Fitting a Minibinder to a DeoR Family Regulator

A surface that mixes oily side chains with charged and polar ones poses a double problem: a binder must shield the hydrocarbon from water without stranding polar groups that need hydrogen bonds. Here that surface is a largely helical site on a DeoR family transcriptional regulator from Bacteroidota, and its partner is a 63-residue minibinder.

Target sequence: MNRVDRLMSMLWTLQSKKFVSAEVFAEKYGLSLRTVYRDIKALNEVGIPVYFEPGKGYCIMKGYFLPPLLFTIEEANSLLLLQTLAYKFADKSITKNSDTALEKIKAVLKYQDWEKLEKFSSKVEVYLPSDSNNENHYLSAIQNAIVDKNILNIHYTDNNNNQTQRAIEPIGIIFYNNQWHLIAWCSLREEYRDFIVSKIDRLVRTSEVFKKEHSYTIQEYMKIF

Starting binder: SEESRENARLLMKRTRGLMEEKKKEGGIEASYEIATFIYNSYLIAKEFLDEEDFQEFKREFFN

Computed backbone of the complex, before any changes:
Amino acid sequence: MNRVDRLMSMLWTLQSKKFVSAEVFAEKYGLSLRTVYRDIKALNEVGIPVYFEPGKGYCIMKGYFLPPLLFTIEEANSLLLLQTLAYKFADKSITKNSDTALEKIKAVLKYQDWEKLEKFSSKVEVYLPSDSNNENHYLSAIQNAIVDKNILNIHYTDNNNNQTQRAIEPIGIIFYNNQWHLIAWCSLREEYRDFIVSKIDRLVRTSEVFKKEHSYTIQEYMKIF
Amino acid sequence: SEESRENARLLMKRTRGLMEEKKKEGGIEASYEIATFIYNSYLIAKEFLDEEDFQEFKREFFN
């Protein structure tokens, strides 16, 4: 039996039954247990969450099944258009995750109009009249640090080419002047600062939580506009 | 490659067959199982197929 064909058969068996032992797979395919474990590992490596439950066997993680969602063609078109904008206005950390999310949504749709949607997206282009090149991939880590209230350690080059290292407490992000700005409490300066995300040379999300409670909001910051 | 084309043939045949078998059950639960299976089949196809064969898989099941 070809390995890809066997992996597909194992996948379907795992989706159709609550639990399956390695011995059941080994007997079904005429394999050693070592080969079964290697195949289970291969399923996990492609992103299928196969877990072992002691005393029961292997299963796909409960709740992994894609929920039955009802999307209109207009809703799907809107999400794909937003994805096109993400390639211009976000970074690689965001587009990687949104690409995965769109793949899951496509799997839920009944396919009859998905080709039409993809052809439309190839007819759309976003122009950003800015010379700045945003090659970094920090937006997802920044979002997580804001939500989890983690301190960030950053290396930052300002507009005068001065390089600094800062421990900051991020409170929000805003997009203006065609760039992402990170609003954060800077421990060194003891003040809130506006950092241009594209000027962050290195960002490390720490496990340390904020040392200060922040009542100042990005909505309050935005009043200066 | 020759191996990728054979893998693509088998993968697509199995995916079609299981979709058709499950469609006979009907209902919302079967639709959910089909959608999950197609997404998982895509993950396997992405890993094991050459780009040309992967695009053919996508055309049949996602287009």

Every structure is predicted, and every effect comes from comparing computed interfaces, with nothing measured. All swaps are in the binder, and each mutant is built from and judged against the best design so far.

We begin with tyrosine in place of Arg14, a first-helix residue that forms a salt bridge with target Asp5 and rests against Met8 and Ser9. The swap is expected to raise affinity, and it is kept. Tyrosine hydrogen bonds to the side chain and backbone of target Asp5 and lies against Asp5, Met8, Ser9 and Trp12, while binder Lys22 leaves Trp12. The ring probably covers the oily surface better while its hydroxyl still serves the acid.

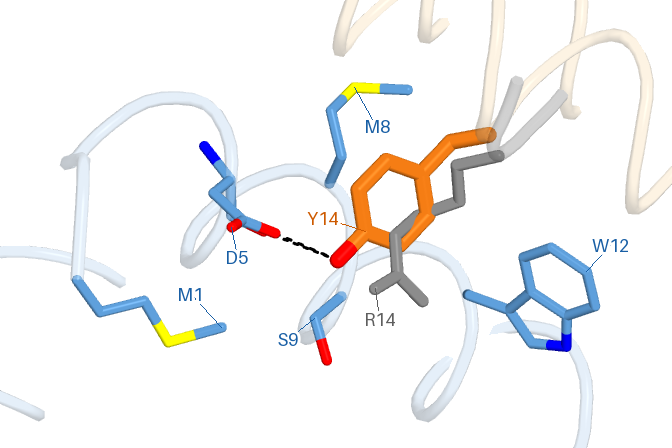
Tyrosine (orange) in place of Arg14 (gray), with target Asp5, Met8, Ser9 and Trp12 (blue). These views use one predicted model apiece and draw its polar contacts as dashes; the text follows the consensus of the predictions, so the two can differ.

Now take glycine in place of Ala30, which sits in the second helix without steady target contact. The result for predicted binding is a large loss, and the binder cannot be placed confidently. Contacts do not explain this, though glycine's flexibility may weaken the helix.

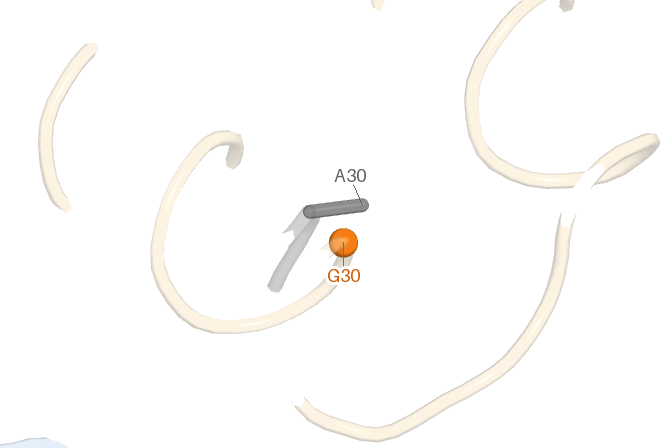
Glycine in place of Ala30, with no target residue near enough to draw.

Serine in place of Tyr14 alters the residue spanning target Asp5, Met8, Ser9 and Trp12. The computed consequence is much poorer complex formation. Serine touches only Met8, and although new contacts appear elsewhere, binder Glu33 loses its backbone hydrogen bond to target Gln15. A hydroxyl apparently needs the ring's reach and bulk here.

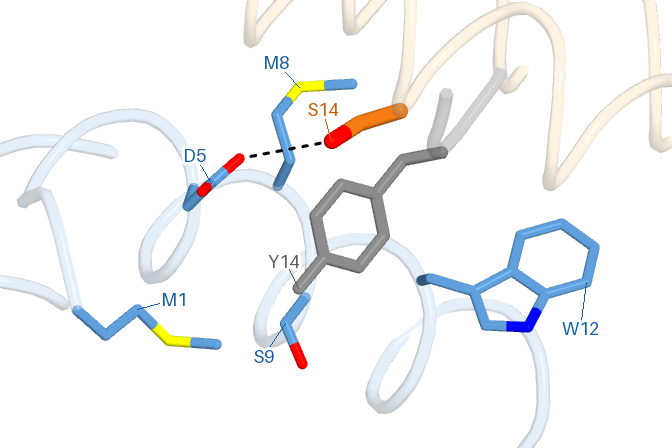
Serine in place of Tyr14, beside target Asp5, Met8, Ser9 and Trp12.

Glutamine in place of Asn63 lengthens the binder's terminal side chain, which only grazes target Trp114, Glu115 and Glu118. It is a neutral change for predicted binding, so asparagine stays. Glutamine merely brushes target Lys110, suggesting that neither amide contributes much.

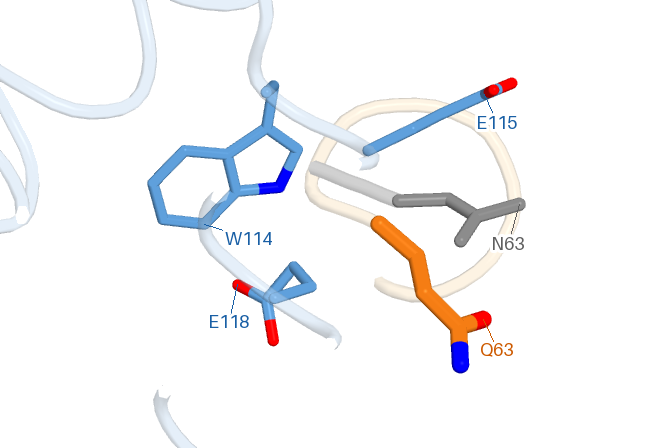
Glutamine in place of Asn63, near target Trp114, Glu115 and Glu118.

Consider phenylalanine in place of Ile38, a second-helix residue with no consistent target partner. This is expected to lower affinity sharply, and no reliable arrangement of the complex emerges. The ring may disrupt the binder's own packing.

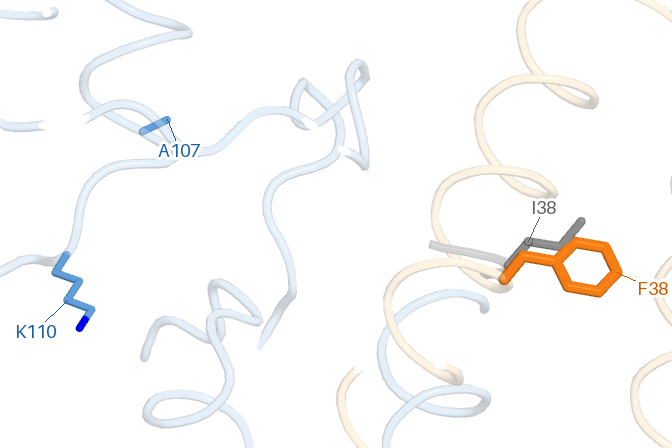
Phenylalanine in place of Ile38, near target Ala107 and Lys110.

Isoleucine in place of Lys23 changes a first-helix position that also lacks steady target contact. Modelled binding falls far below that of the best design so far, and the binder's placement becomes uncertain. The contacts offer no reason, but a branched, oily residue may suit this part of the helix poorly.

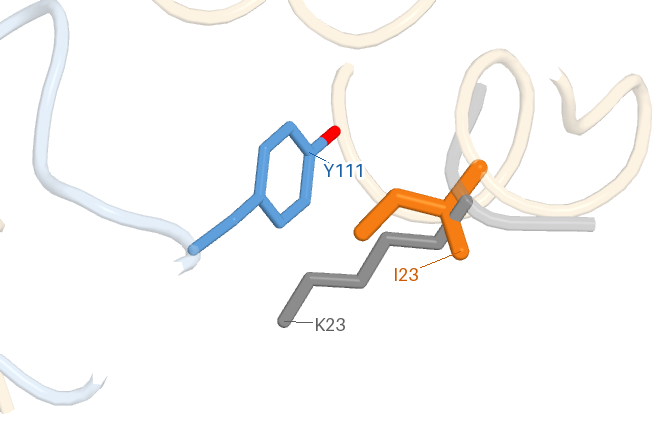
Isoleucine in place of Lys23, overlaid on the earlier pose near target Tyr111.

One mutant pairs tryptophan in place of Ser41 with glutamine in place of Leu43, both in the second helix. The serine skims target Met8 and Leu11, while the leucine covers target Val46, Gly47 and Ile48. Predicted complex formation suffers greatly, with no dependable pose. Crowding by tryptophan or polarity on an oily patch could be responsible, and the pair cannot tell us which.

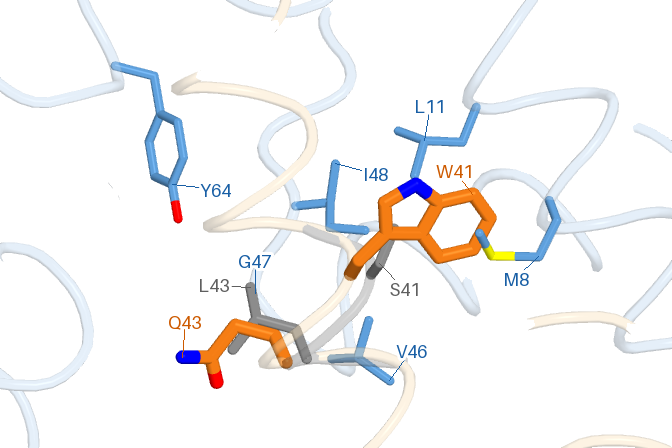
Tryptophan in place of Ser41 and glutamine in place of Leu43, overlaid on the earlier pose with target Met8, Leu11, Val46, Gly47 and Ile48.

Methionine in place of binder Leu43 changes only the side chain over target Val46, Gly47 and Ile48. It is a setback for computed binding. Of those contacts only Val46 remains, and binder Asn40 loses its hydrogen bond to target Gln15. Both side chains are hydrophobic, so leucine's branched shape probably matters.

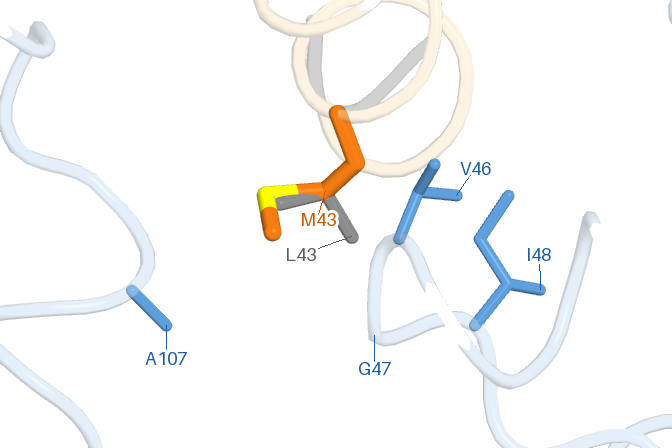
Methionine in place of Leu43, with the old binder overlaid on the new pose, beside target Val46, Gly47 and Ile48.

Next come tryptophan in place of binder Leu11 and phenylalanine in place of Ser31. The first-helix leucine meets target Val4 and Met8, while the second-helix serine has no steady contact. Together they are expected to lower affinity greatly, and the complex cannot be modelled with confidence. Either ring may be too large for its position.

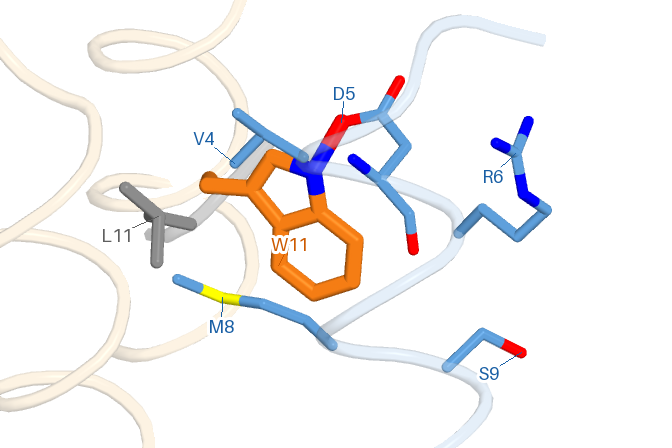
Tryptophan in place of binder Leu11, near target Val4, Asp5 and Met8.

Isoleucine in place of binder Leu11 puts an isomer at that same contact with target Val4 and Met8. The result is a predicted gain in binding, and the swap is carried forward. The pose shifts, but the residue's partners are unchanged, so the contacts leave the gain unexplained. Different branching may simply fit more snugly.

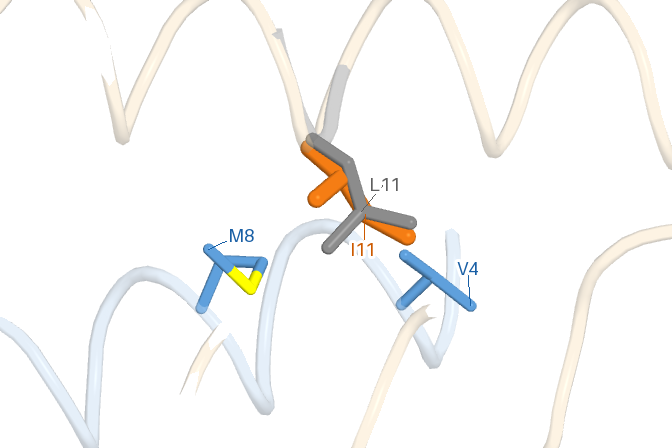
Isoleucine in place of binder Leu11, with the old binder overlaid on the new pose, beside target Val4 and Met8.

Another pair is tyrosine in place of Leu18, which meets target Trp12 from the first helix, and leucine in place of Phe62, a loop residue now against target Leu69 and Leu70. Computed complex formation improves, and both swaps are kept. In a shifted pose, Tyr18 touches target Trp12 and Gln15, Leu62 meets target Ala107, and binder Glu21 reaches Trp12 while binder Thr36 leaves Gln15. Fuller coverage of Trp12 may help, but neither swap can claim the gain alone.

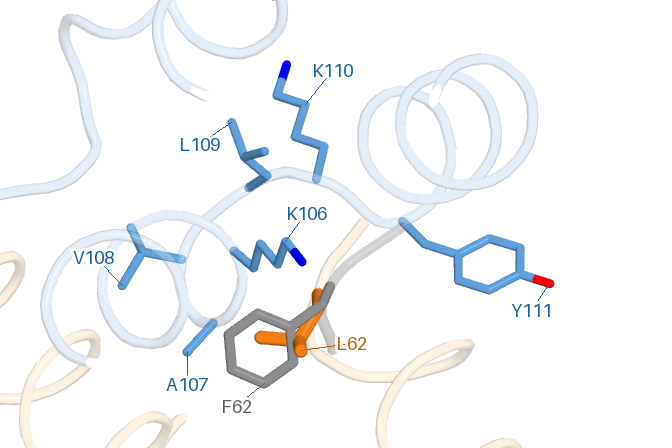
Leucine in place of Phe62, with the old binder overlaid on the new pose, beside target Lys106 through Tyr111.

Tyrosine in place of Asn40 comes with methionine in place of Ser41, its second-helix neighbor. The asparagine hydrogen bonds to target Gln15 and touches target Leu11 and Ile48, while the serine grazes target Met8 and Leu11. The pair is a large setback for predicted binding. Tyrosine extends to target Pro49 and Ile60 and methionine meets Met8, but the hydrogen bond disappears, the pose shifts, and binder Phe37 and Ile44 lose Met8. The added bulk seems to displace better interactions.

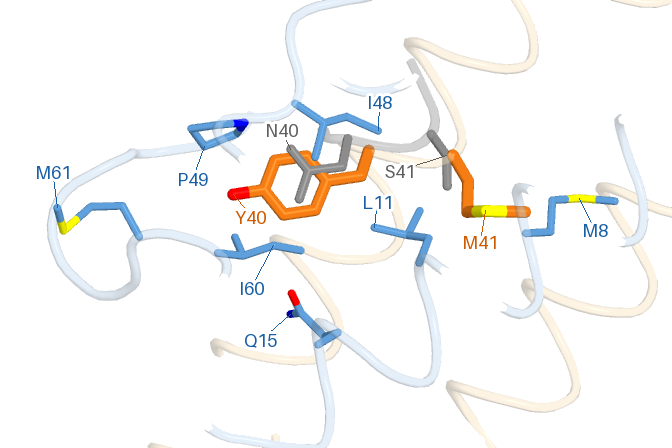
Tyrosine in place of Asn40 and methionine in place of Ser41, among target Met8, Leu11, Gln15, Ile48, Pro49 and Ile60.

Glutamine in place of Tyr18 exchanges the ring against target Trp12 and Gln15 for an amide. This is expected to lower affinity. Glutamine retains only Trp12, suggesting that a broad ring spans the two residues better.

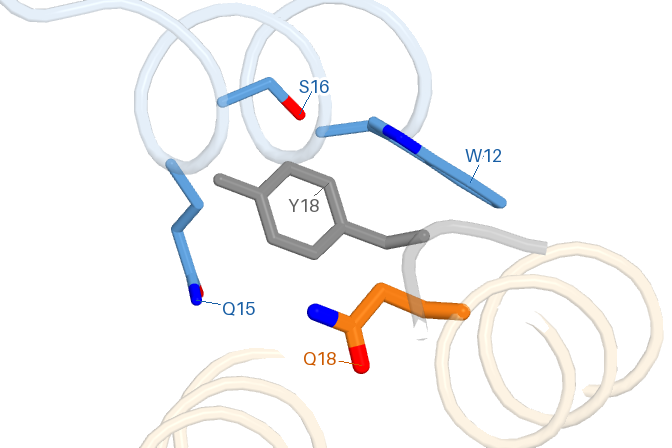
Glutamine in place of Tyr18, beside target Trp12, Gln15 and Ser16.

Glycine in place of Tyr39 removes a second-helix ring lying against target Phe65, Lys104 and Ala107. Predicted binding is about level with the best design so far, which keeps its tyrosine. Glycine scarcely reaches target Pro68, so the ring's contacts apparently add little.

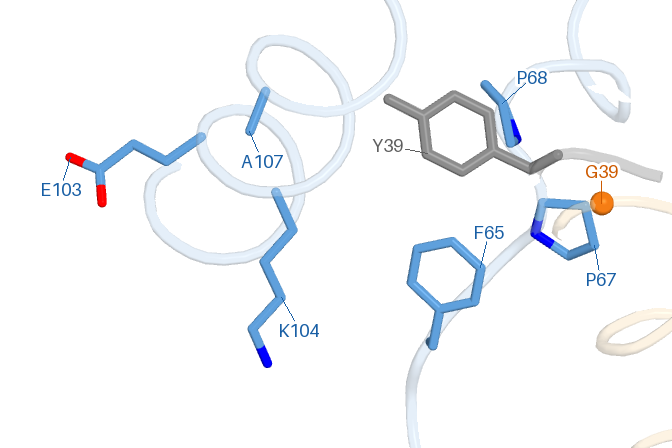
Glycine in place of Tyr39, near target Phe65, Pro68, Lys104 and Ala107.

In the first helix, tryptophan in place of Gly17 accompanies serine in place of Tyr18. The glycine just brushes target Trp12, while the tyrosine covers Trp12 and Gln15. The computed consequence is poorer complex formation. Both new residues and binder Lys22 touch Trp12, but binder Tyr14 leaves it, and Gln15 loses its contacts with binder positions 18 and 33. A neighboring ring seems unable to stand in for Tyr18, though the two effects are not separated.

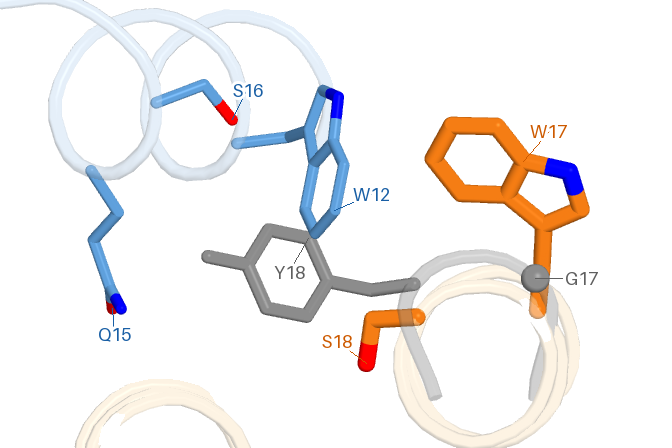
Tryptophan in place of Gly17 and serine in place of Tyr18, beside target Trp12, Gln15 and Ser16.

Glutamate in place of Phe37 changes a second-helix residue nestled among target Met8, Leu11, Trp12 and Gln15. It is a severe setback for modelled binding. Only the contact with target Leu11 survives, probably because a carboxylate cannot match the ring's surface and is costly to remove from water.

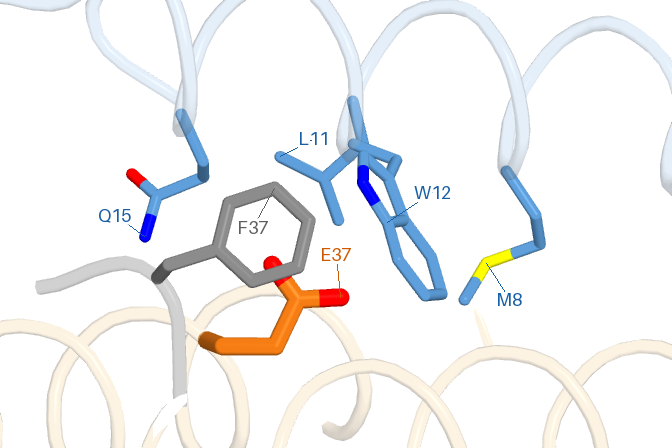
Glutamate in place of Phe37, among target Met8, Leu11, Trp12 and Gln15.

Tryptophan in place of Lys58 alters a third-helix residue in faint contact with target Tyr111. The swap is expected to lower affinity. Tryptophan finds no steady partner, and the pose shifts, adding contacts with target Tyr64 and Pro67 but breaking the hydrogen bond from binder Glu33 to target Gln15. The effect is probably indirect.

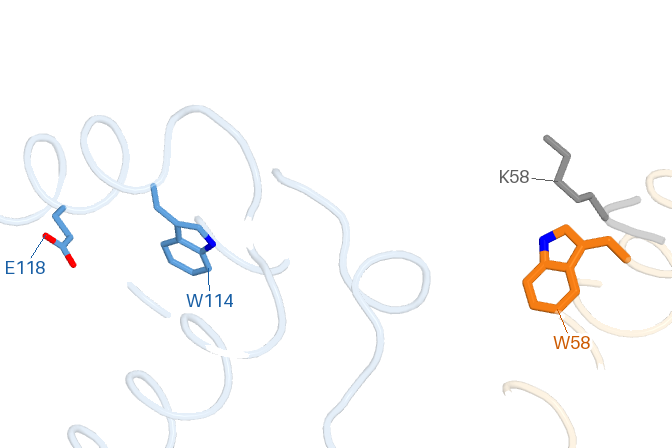
Tryptophan in place of Lys58, near target Trp114 and Glu118.

The best design overall carries Ile11, Tyr14, Tyr18 and Leu62. Its interface is confidently modelled, and its predicted binding is far better than that of the start.

Final binder: SEESRENARLIMKYTRGYMEEKKKEGGIEASYEIATFIYNSYLIAKEFLDEEDFQEFKREFLN

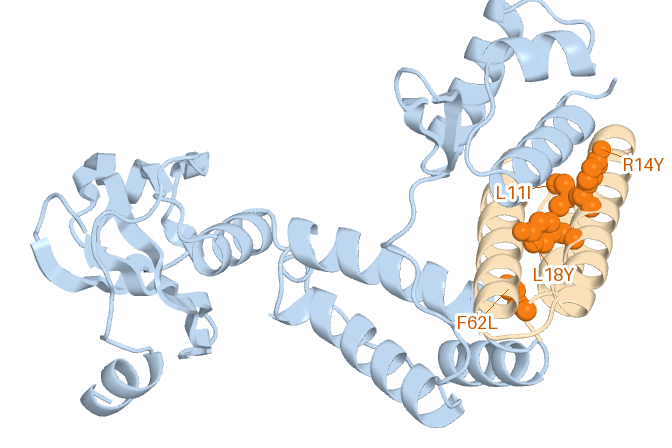
The whole final complex, with the target pale blue, the binder pale orange and side chains that differ from the start as orange spheres.

The predictions favor a binder that covers the target's helical face from Val4 to Gln15 and the patch from Val46 to Ile48. On the binder's first helix, that means isoleucine at 11, tyrosine at 14 to combine packing with hydrogen bonds to target Asp5, and tyrosine at 18 across target Trp12 and Gln15. On the second, they favor an oily ring at 37, leucine at 43, and the compact polar pair Asn40 and Ser41. Leucine at 62 is supported only alongside Tyr18, while positions 39 and 63 tolerate the swaps tried. They disfavor smaller polar residues at 14 and 18, an acid at 37, and the bulky combinations tried at 11 and 41. They also favor retaining binder Lys23, Ala30, Ile38 and Lys58, where swaps cost predicted affinity despite little or no direct contact with the target.